# Side-chain requirements for a nanobody against SdhE

The target is the FAD assembly factor SdhE from *Piscirickettsia*. The site is a largely helical surface with adjoining loops, and the binder is a 120-residue nanobody. All structures and binding effects here are computed rather than measured, and may be mistaken.

Target sequence: MLLDSDSKRLRWACRRGMLELDLVLQPYVEKAYDGSSDRHKELFCKLLAEADQDLFIWFTQRETPKDSELADIVKVVLEYTQL

Starting nanobody: QVQLVETGGGLVQAGGSLRLSCAASGNISSILIMGWFRQAPGKQRELVAAILGPRSTAYADSVKGRFTISRDNTKGSVYLQMNSLKPEDTAVYYCAALVRAIRSLEYDYWGRGTQVTVSS

Structure prediction before any mutation:
């Protein structure tokens, strides 16, 4: 099924070189992504294209993304992890 | 300001277990992530385990299934239960805390470290 293939590909893409990112990305992908809106799904895939260093800074709330779409999805992911 | 103090290190035979404790004090409400790092002689320091809240943990592949990180929500203490220890686990183990609002890629506060030695 294409949905299962996309989910597996997405979970693989969430495995980053930084363990800190796994703390945030893996719970979201495993438990929230499939139930999220089409807009959030598109924005999450856009977010995963960003560099690990940028993701780290955003998820640890040291900076907010300048791109408003990235800022929206970062907030959604952080709210799911109760940050 | 956050202060971190590790305890629980020591000498143990291969196959044995140790439990490391990290006591945090000061402005502990600012802590986002707690982690355990280790550094063996001649090697780079590596993150071994990290915890965000009570549900989210991550482990280096070399320790998965053998090490468990946990947190006492009421005391701000973090623990590392190390089972099935191997000589290659020998290292100085450091507790580290990552807090919000500091522009850095590094953990913000570090303990002094505790030696773990696993004899064959």
């Amino acid at each position: 099924m294409l949905l299962d293939s996309d989910s597996k590909r997405l979970r693989w893409a969430c495995r980053r070189g930084m363990l800190e990112l796994d703390l945030v990305l893996q719970p979201y992908v495993e438990k929230a992504y499939d139930g999220s809106s089409d807009r959030h799904k598109e924005l999450f895939c856009k977010l995963l294209a960003e560099a690990d260093q940028d993701l780290f800074i955003w998820f640890t709330q040291r900076e907010t993304p300048k791109d408003s779409e990235l800022a929206d999805i970062v907030k959604v992911v952080l709210e799911y992890t109760q940050l | 300001q956050v202060q971190l103090v590790e305890t629980g290190g020591g000498l143990v035979q291969a196959g044995g277990s140790l439990r490391l404790s990290c006591a945090a004090s000061g402005n502990i409400s600012s802590i986002l992530i707690m982690g355990w790092f280790r550094q063996a002689p001649g090697k780079q320091r590596e993150l071994v385990a990290a915890i965000l809240g009570p549900r989210s943990t991550a482990y280096a592949d070399s320790v998965k299934g053998r090490f468990t990180i946990s947190r006492d929500n009421t005391k701000g203490s973090v623990y590392l239960q190390m089972n099935s220890l191997k000589p290659e686990d020998t290292a100085v183990y450091y507790c580290a805390a990552l807090v919000r609002a500091i522009r850095s890629l590094e953990y913000d506060y570090w303990g002094r470290g505790t030696q773990v030695t696993v004899s064959s």

Numbering runs sequentially along each chain, without an antibody scheme. Initially, the nanobody's CDR1, CDR2 and framework residue L47 meet the target mainly around L19, E20 and L23, while CDR3 lies along target F56, T60 and R62. Every change is made in the nanobody, and each mutant is compared with the template, the best design so far.

## 1. A101G and I102G

In CDR3, A101 grazes target Q61, and the backbone of I102 hydrogen-bonds to target R62. The double mutant is predicted to bind far more strongly and becomes the template. G101 forms a backbone-to-backbone hydrogen bond with target T60, while G102 only brushes R62. Greater flexibility or reduced bulk may let the loop settle, although this mutant cannot separate the two changes.

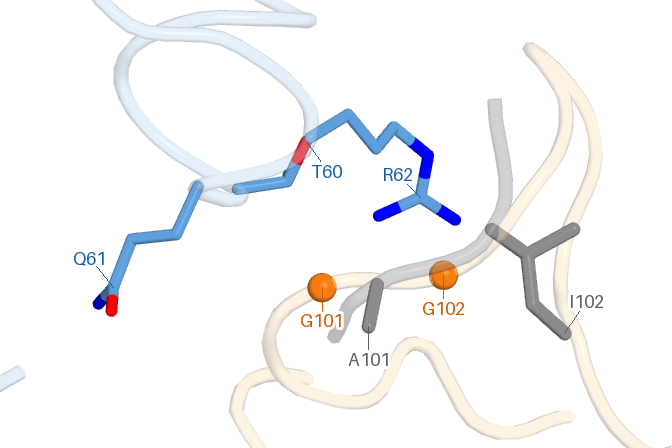
A101G and I102G near target T60, Q61 and R62, with old side chains gray, new ones orange and target residues blue. Each close-up shows one of several predicted models, with close polar atoms joined by dashes; the text counts only contacts that most of the models share.

## 2. I51V and G102Y

I51 in CDR2 and G102 in CDR3 lightly touch target L23 and R62, respectively. Modelled binding is severely impaired. V51 remains marginal, and the Y102 backbone bonds to R62, but G101 loses its bond to target T60. Bulk at 102 may displace the loop, though I51V could also contribute.

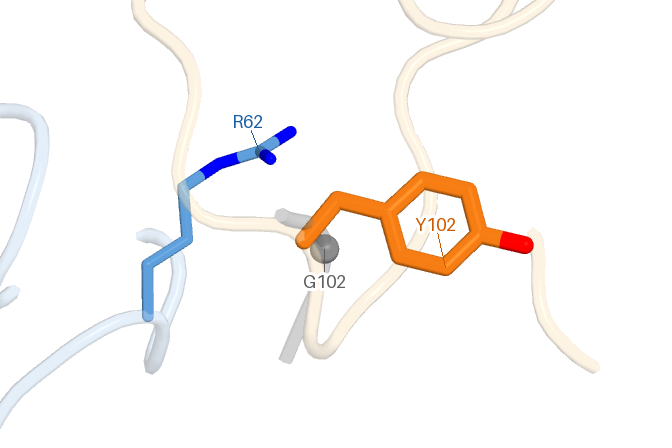
G102Y beside target R62.

## 3. E106Y

E106 in CDR3 makes only glancing contact with target R62. The predicted effect of tyrosine is positive, and the change is kept. Y106 packs against target M18, E20 and F56, hydrogen-bonds to E20, and bonds to R62 through its backbone. The ring probably supplies missing packing while removing a negative charge near the acidic E20.

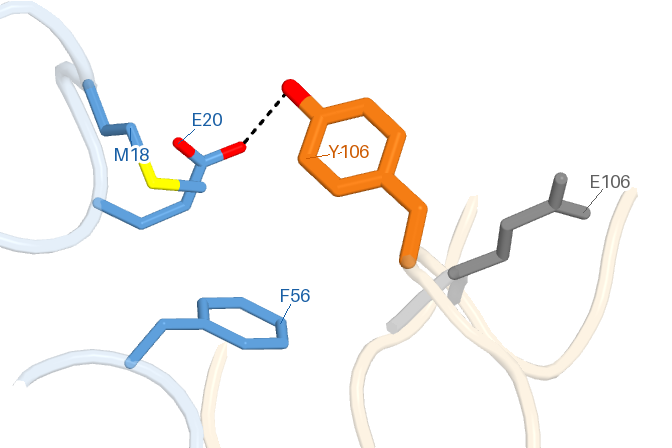
E106Y with target M18, E20 and F56.

## 4. L98G

L98 in CDR3 rests against target F56 and T60. With glycine, predicted affinity falls sharply. The complex can no longer be modelled reliably, which suggests that hydrophobic bulk here anchors the loop.

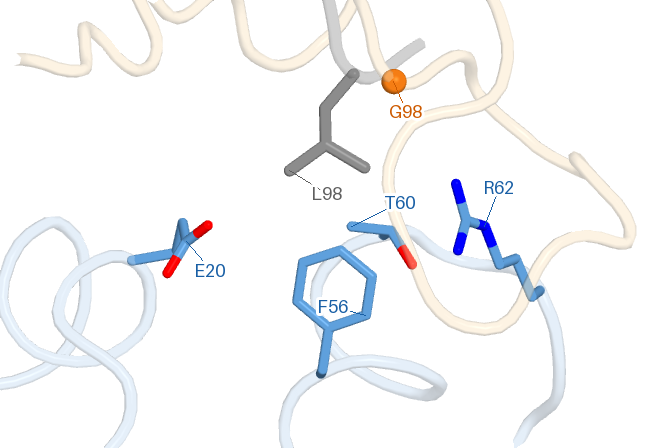
L98G with target E20, F56, T60 and R62.

## 5. G101F

G101 holds the backbone bond to target T60. For phenylalanine, the computed verdict is a loss. F101 packs against target Q61, but the T60 bond disappears, as does the backbone bond from nanobody V99 to target R62. The ring appears to gain its contact at the expense of the loop's alignment.

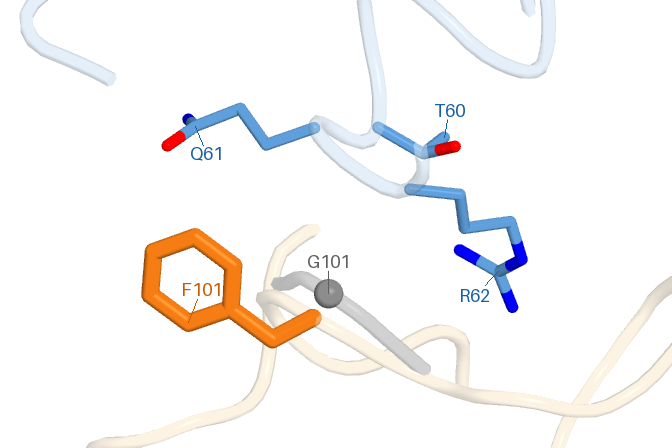
G101F with target T60, Q61 and R62.

## 6. L32Q

L32 in CDR1 lies against target T60 and L83. Glutamine makes essentially no difference to predicted complex formation and is not retained. Q32 hydrogen-bonds to the backbone of target F59, plausibly compensating for the lost packing.

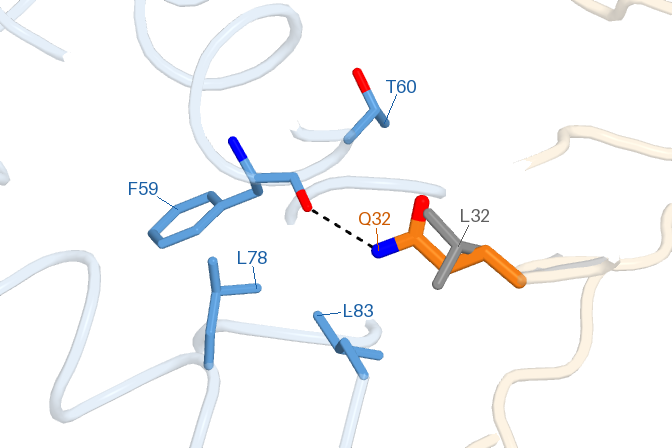
L32Q with target F59, T60, L78 and L83.

## 7. I33F and I51F

I33 in CDR1 packs against target E20 and L23, whereas I51 scarcely reaches L23. The nanobody with both phenylalanines is expected to bind far more weakly. No dependable binding arrangement emerges. Either ring might crowd the interface or disturb the nanobody's own packing.

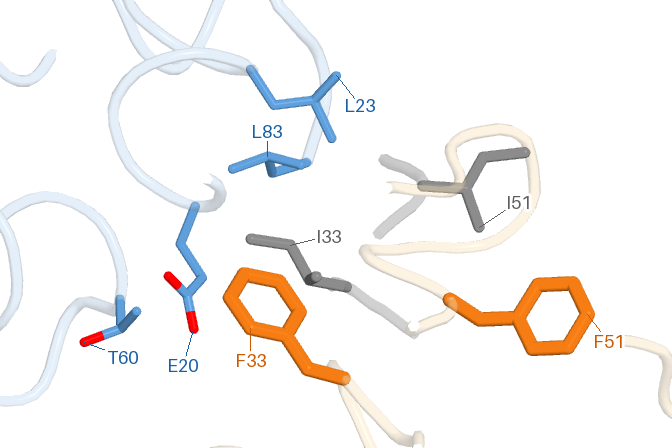
I33F and I51F with target E20, L23, T60 and L83.

## 8. D108E

D108 in CDR3 forms a salt bridge with target R62. The model shows greatly impaired binding with glutamate. E108 finds no stable partner, and nanobody Y106 loses its packing against target M18, E20 and F56. Since the charge is unchanged, the extra methylene probably misplaces the carboxylate and unsettles the neighbouring loop.

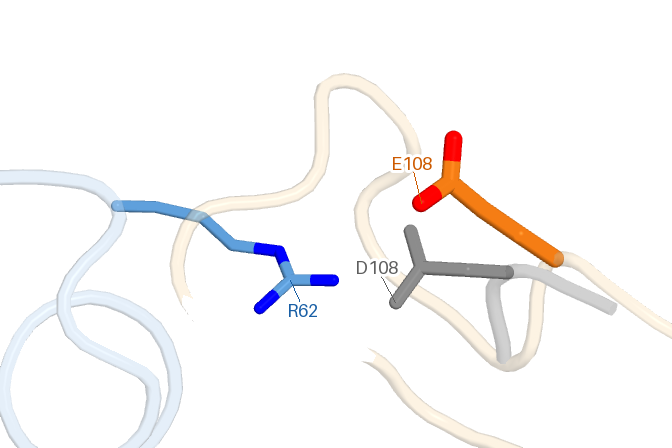
D108E beside target R62.

## 9. S56D and D108S

S56 in CDR2 hydrogen-bonds to the backbone of target L23, and D108 pairs with target R62. The predicted effect of replacing both is strongly negative, with no trustworthy model of the complex. Removing the salt bridge is a plausible cause, given the previous mutant, but the contribution of D56 is unresolved.

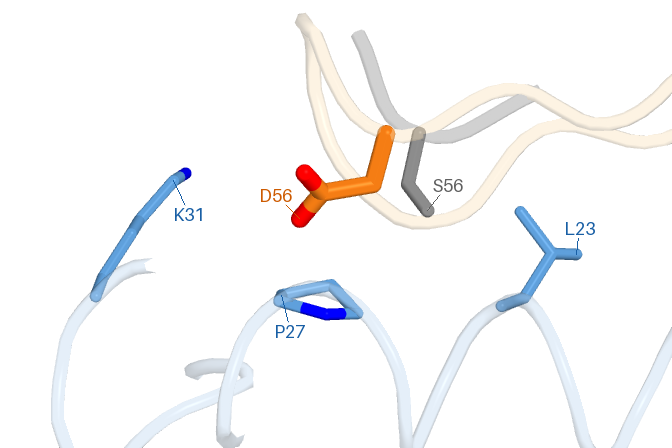
S56D with target L23, P27 and K31.

## 10. L98I

L98 contacts target F56 and T60. With isoleucine, predicted affinity rises, and this mutant becomes the template. I98 touches the same two residues, so the contacts do not explain the gain. Its β-branched shape may fit better or steady the loop.

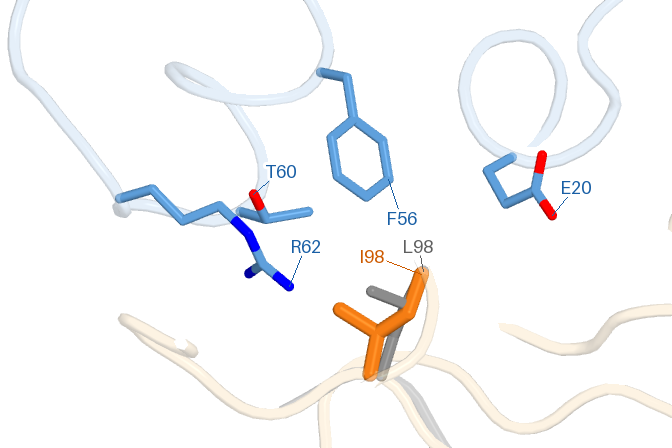
L98I with target E20, F56, T60 and R62.

## 11. I33N and L52M

I33 packs against target E20 and L23, and L52 in CDR2 against target L23, V24 and L83. The pair is computed to cause a large loss. M52 keeps all three partners, whereas N33 retains only L23. This casts suspicion on the smaller, polar asparagine, without clearing methionine.

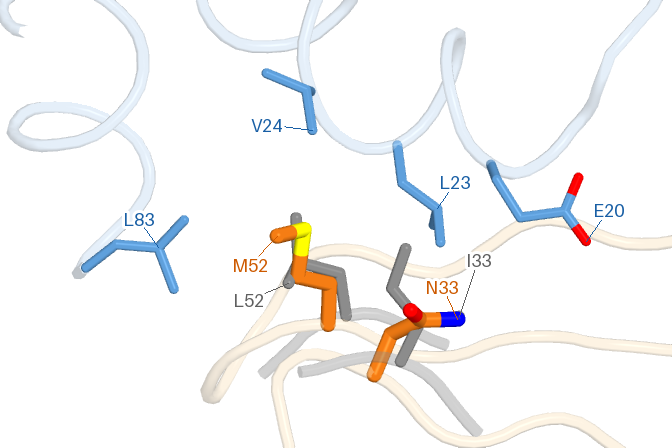
L52M and I33N with target E20, L23, V24 and L83.

## 12. L105I

L105 in CDR3 now only skims target F56. Isoleucine leaves predicted complex formation about the same, and leucine stays. I105 is equally peripheral, which probably explains why the branching matters little.

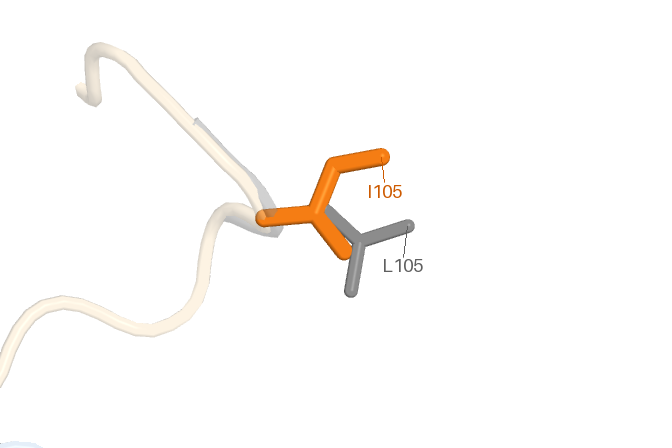
L105I, with no target residue close enough to be drawn.

## 13. S56Y

S56 bonds to the backbone of target L23. The tyrosine mutant is predicted to be a stronger binder and is carried forward. Y56 packs along target Q26, P27 and E30 and hydrogen-bonds to E30. Elsewhere, nanobody L52 gains packing against target T81, and nanobody R100 trades contact with target Q61 for a bond to the T81 backbone. The broader interface apparently outweighs a potentially repulsive approach of framework K64 to target R15.

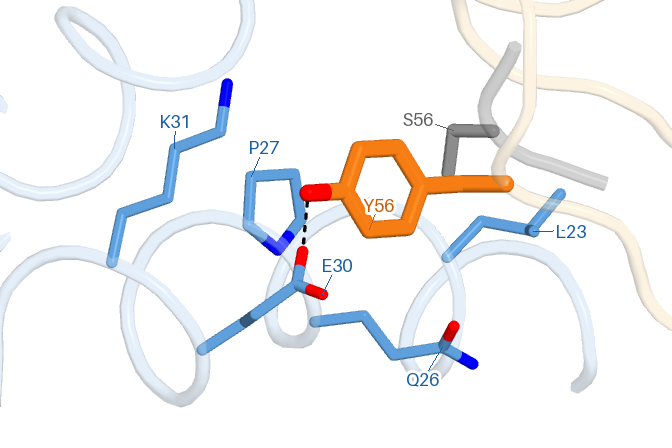
S56Y with target L23, Q26, P27, E30 and K31.

## 14. G53L and G102K

G53 in CDR2 has no consistent target contact, and G102 brushes target T60 and R62. Modelled binding is heavily impaired. L53 just reaches target L83 and the K102 backbone bonds to R62, but nanobody L52 loses target V24 and T81, and Y56 loses target Q26. Leucine may distort CDR2, or lysine may be unwelcome beside the positive R62.

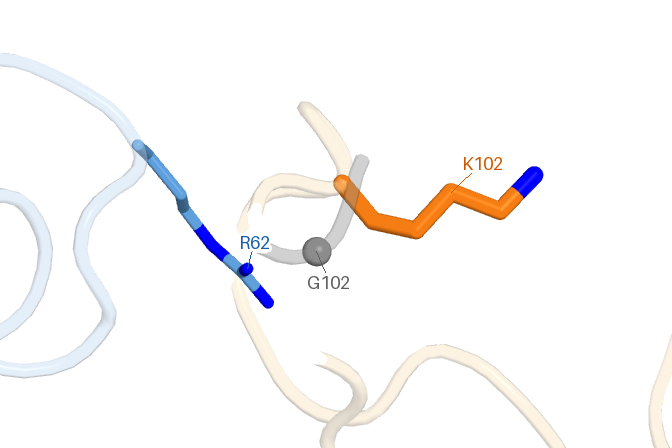
G102K beside target R62.

## 15. Y56G

Y56 covers target Q26, P27 and E30. The predicted effect of glycine is negative. G56 makes only faint contact with target L23, and nanobody L52 and R100 both release target T81. This supports the inference that the tyrosine both binds directly and positions the surrounding loops.

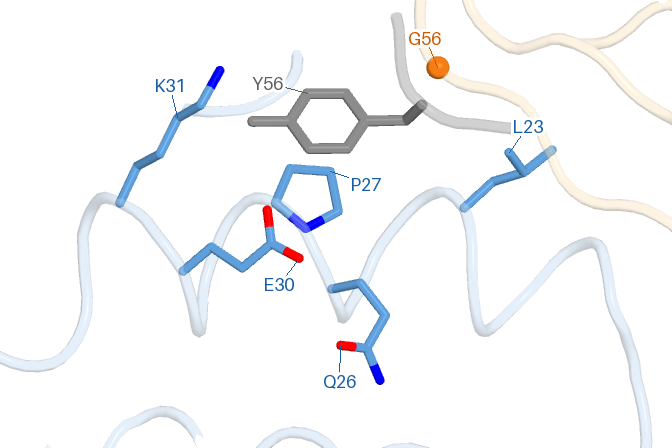
Y56G with target L23, Q26, P27, E30 and K31.

## 16. G101A

G101 bonds to the backbone of target T60. With the original alanine restored, predicted affinity stays about the same, and the template is unchanged. A101 preserves the bond and packs against target Q61. Glycine is therefore dispensable here, hinting that the first mutant's gain owed more to I102G, although the background has since changed.

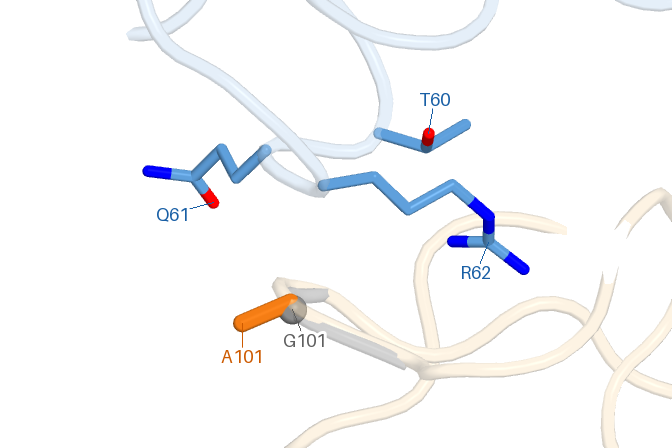
G101A with target T60, Q61 and R62.

## The final design and what the target favors

The best design is mutant 13, which carries S56Y, L98I, A101G, I102G and E106Y. Its interface is confidently modelled, and it is predicted to bind far better than the starting nanobody.

Final nanobody: QVQLVETGGGLVQAGGSLRLSCAASGNISSILIMGWFRQAPGKQRELVAAILGPRYTAYADSVKGRFTISRDNTKGSVYLQMNSLKPEDTAVYYCAAIVRGGRSLYYDYWGRGTQVTVSS

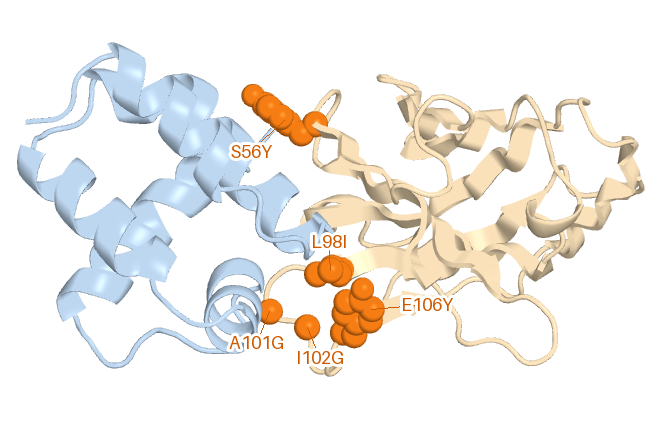
The final complex, with the target pale blue, the nanobody pale orange and side chains that differ from the start as orange spheres.

In CDR3, the predictions favor a branched hydrophobe at 98, preferably isoleucine, against target F56 and T60. They also favor tyrosine at 106, against target E20 and F56, and aspartate at 108, paired with target R62. Small residues suit 101 and probably 102, where the loop runs close to the target backbone.

On the helix bearing target L23, the predictions favor tyrosine at nanobody position 56, reaching target P27 and E30. Nanobody I33 and L52 pack around L23 and seem worth keeping, though neither was changed alone. Nanobody positions 32 and 105 each tolerate the one substitution tried.

The changes to avoid are glycine at 56 or 98, phenylalanine at 101, and even the conservative glutamate at 108. Evidence from paired changes also argues, less firmly, against bulky residues at 102 and against phenylalanine or asparagine at 33.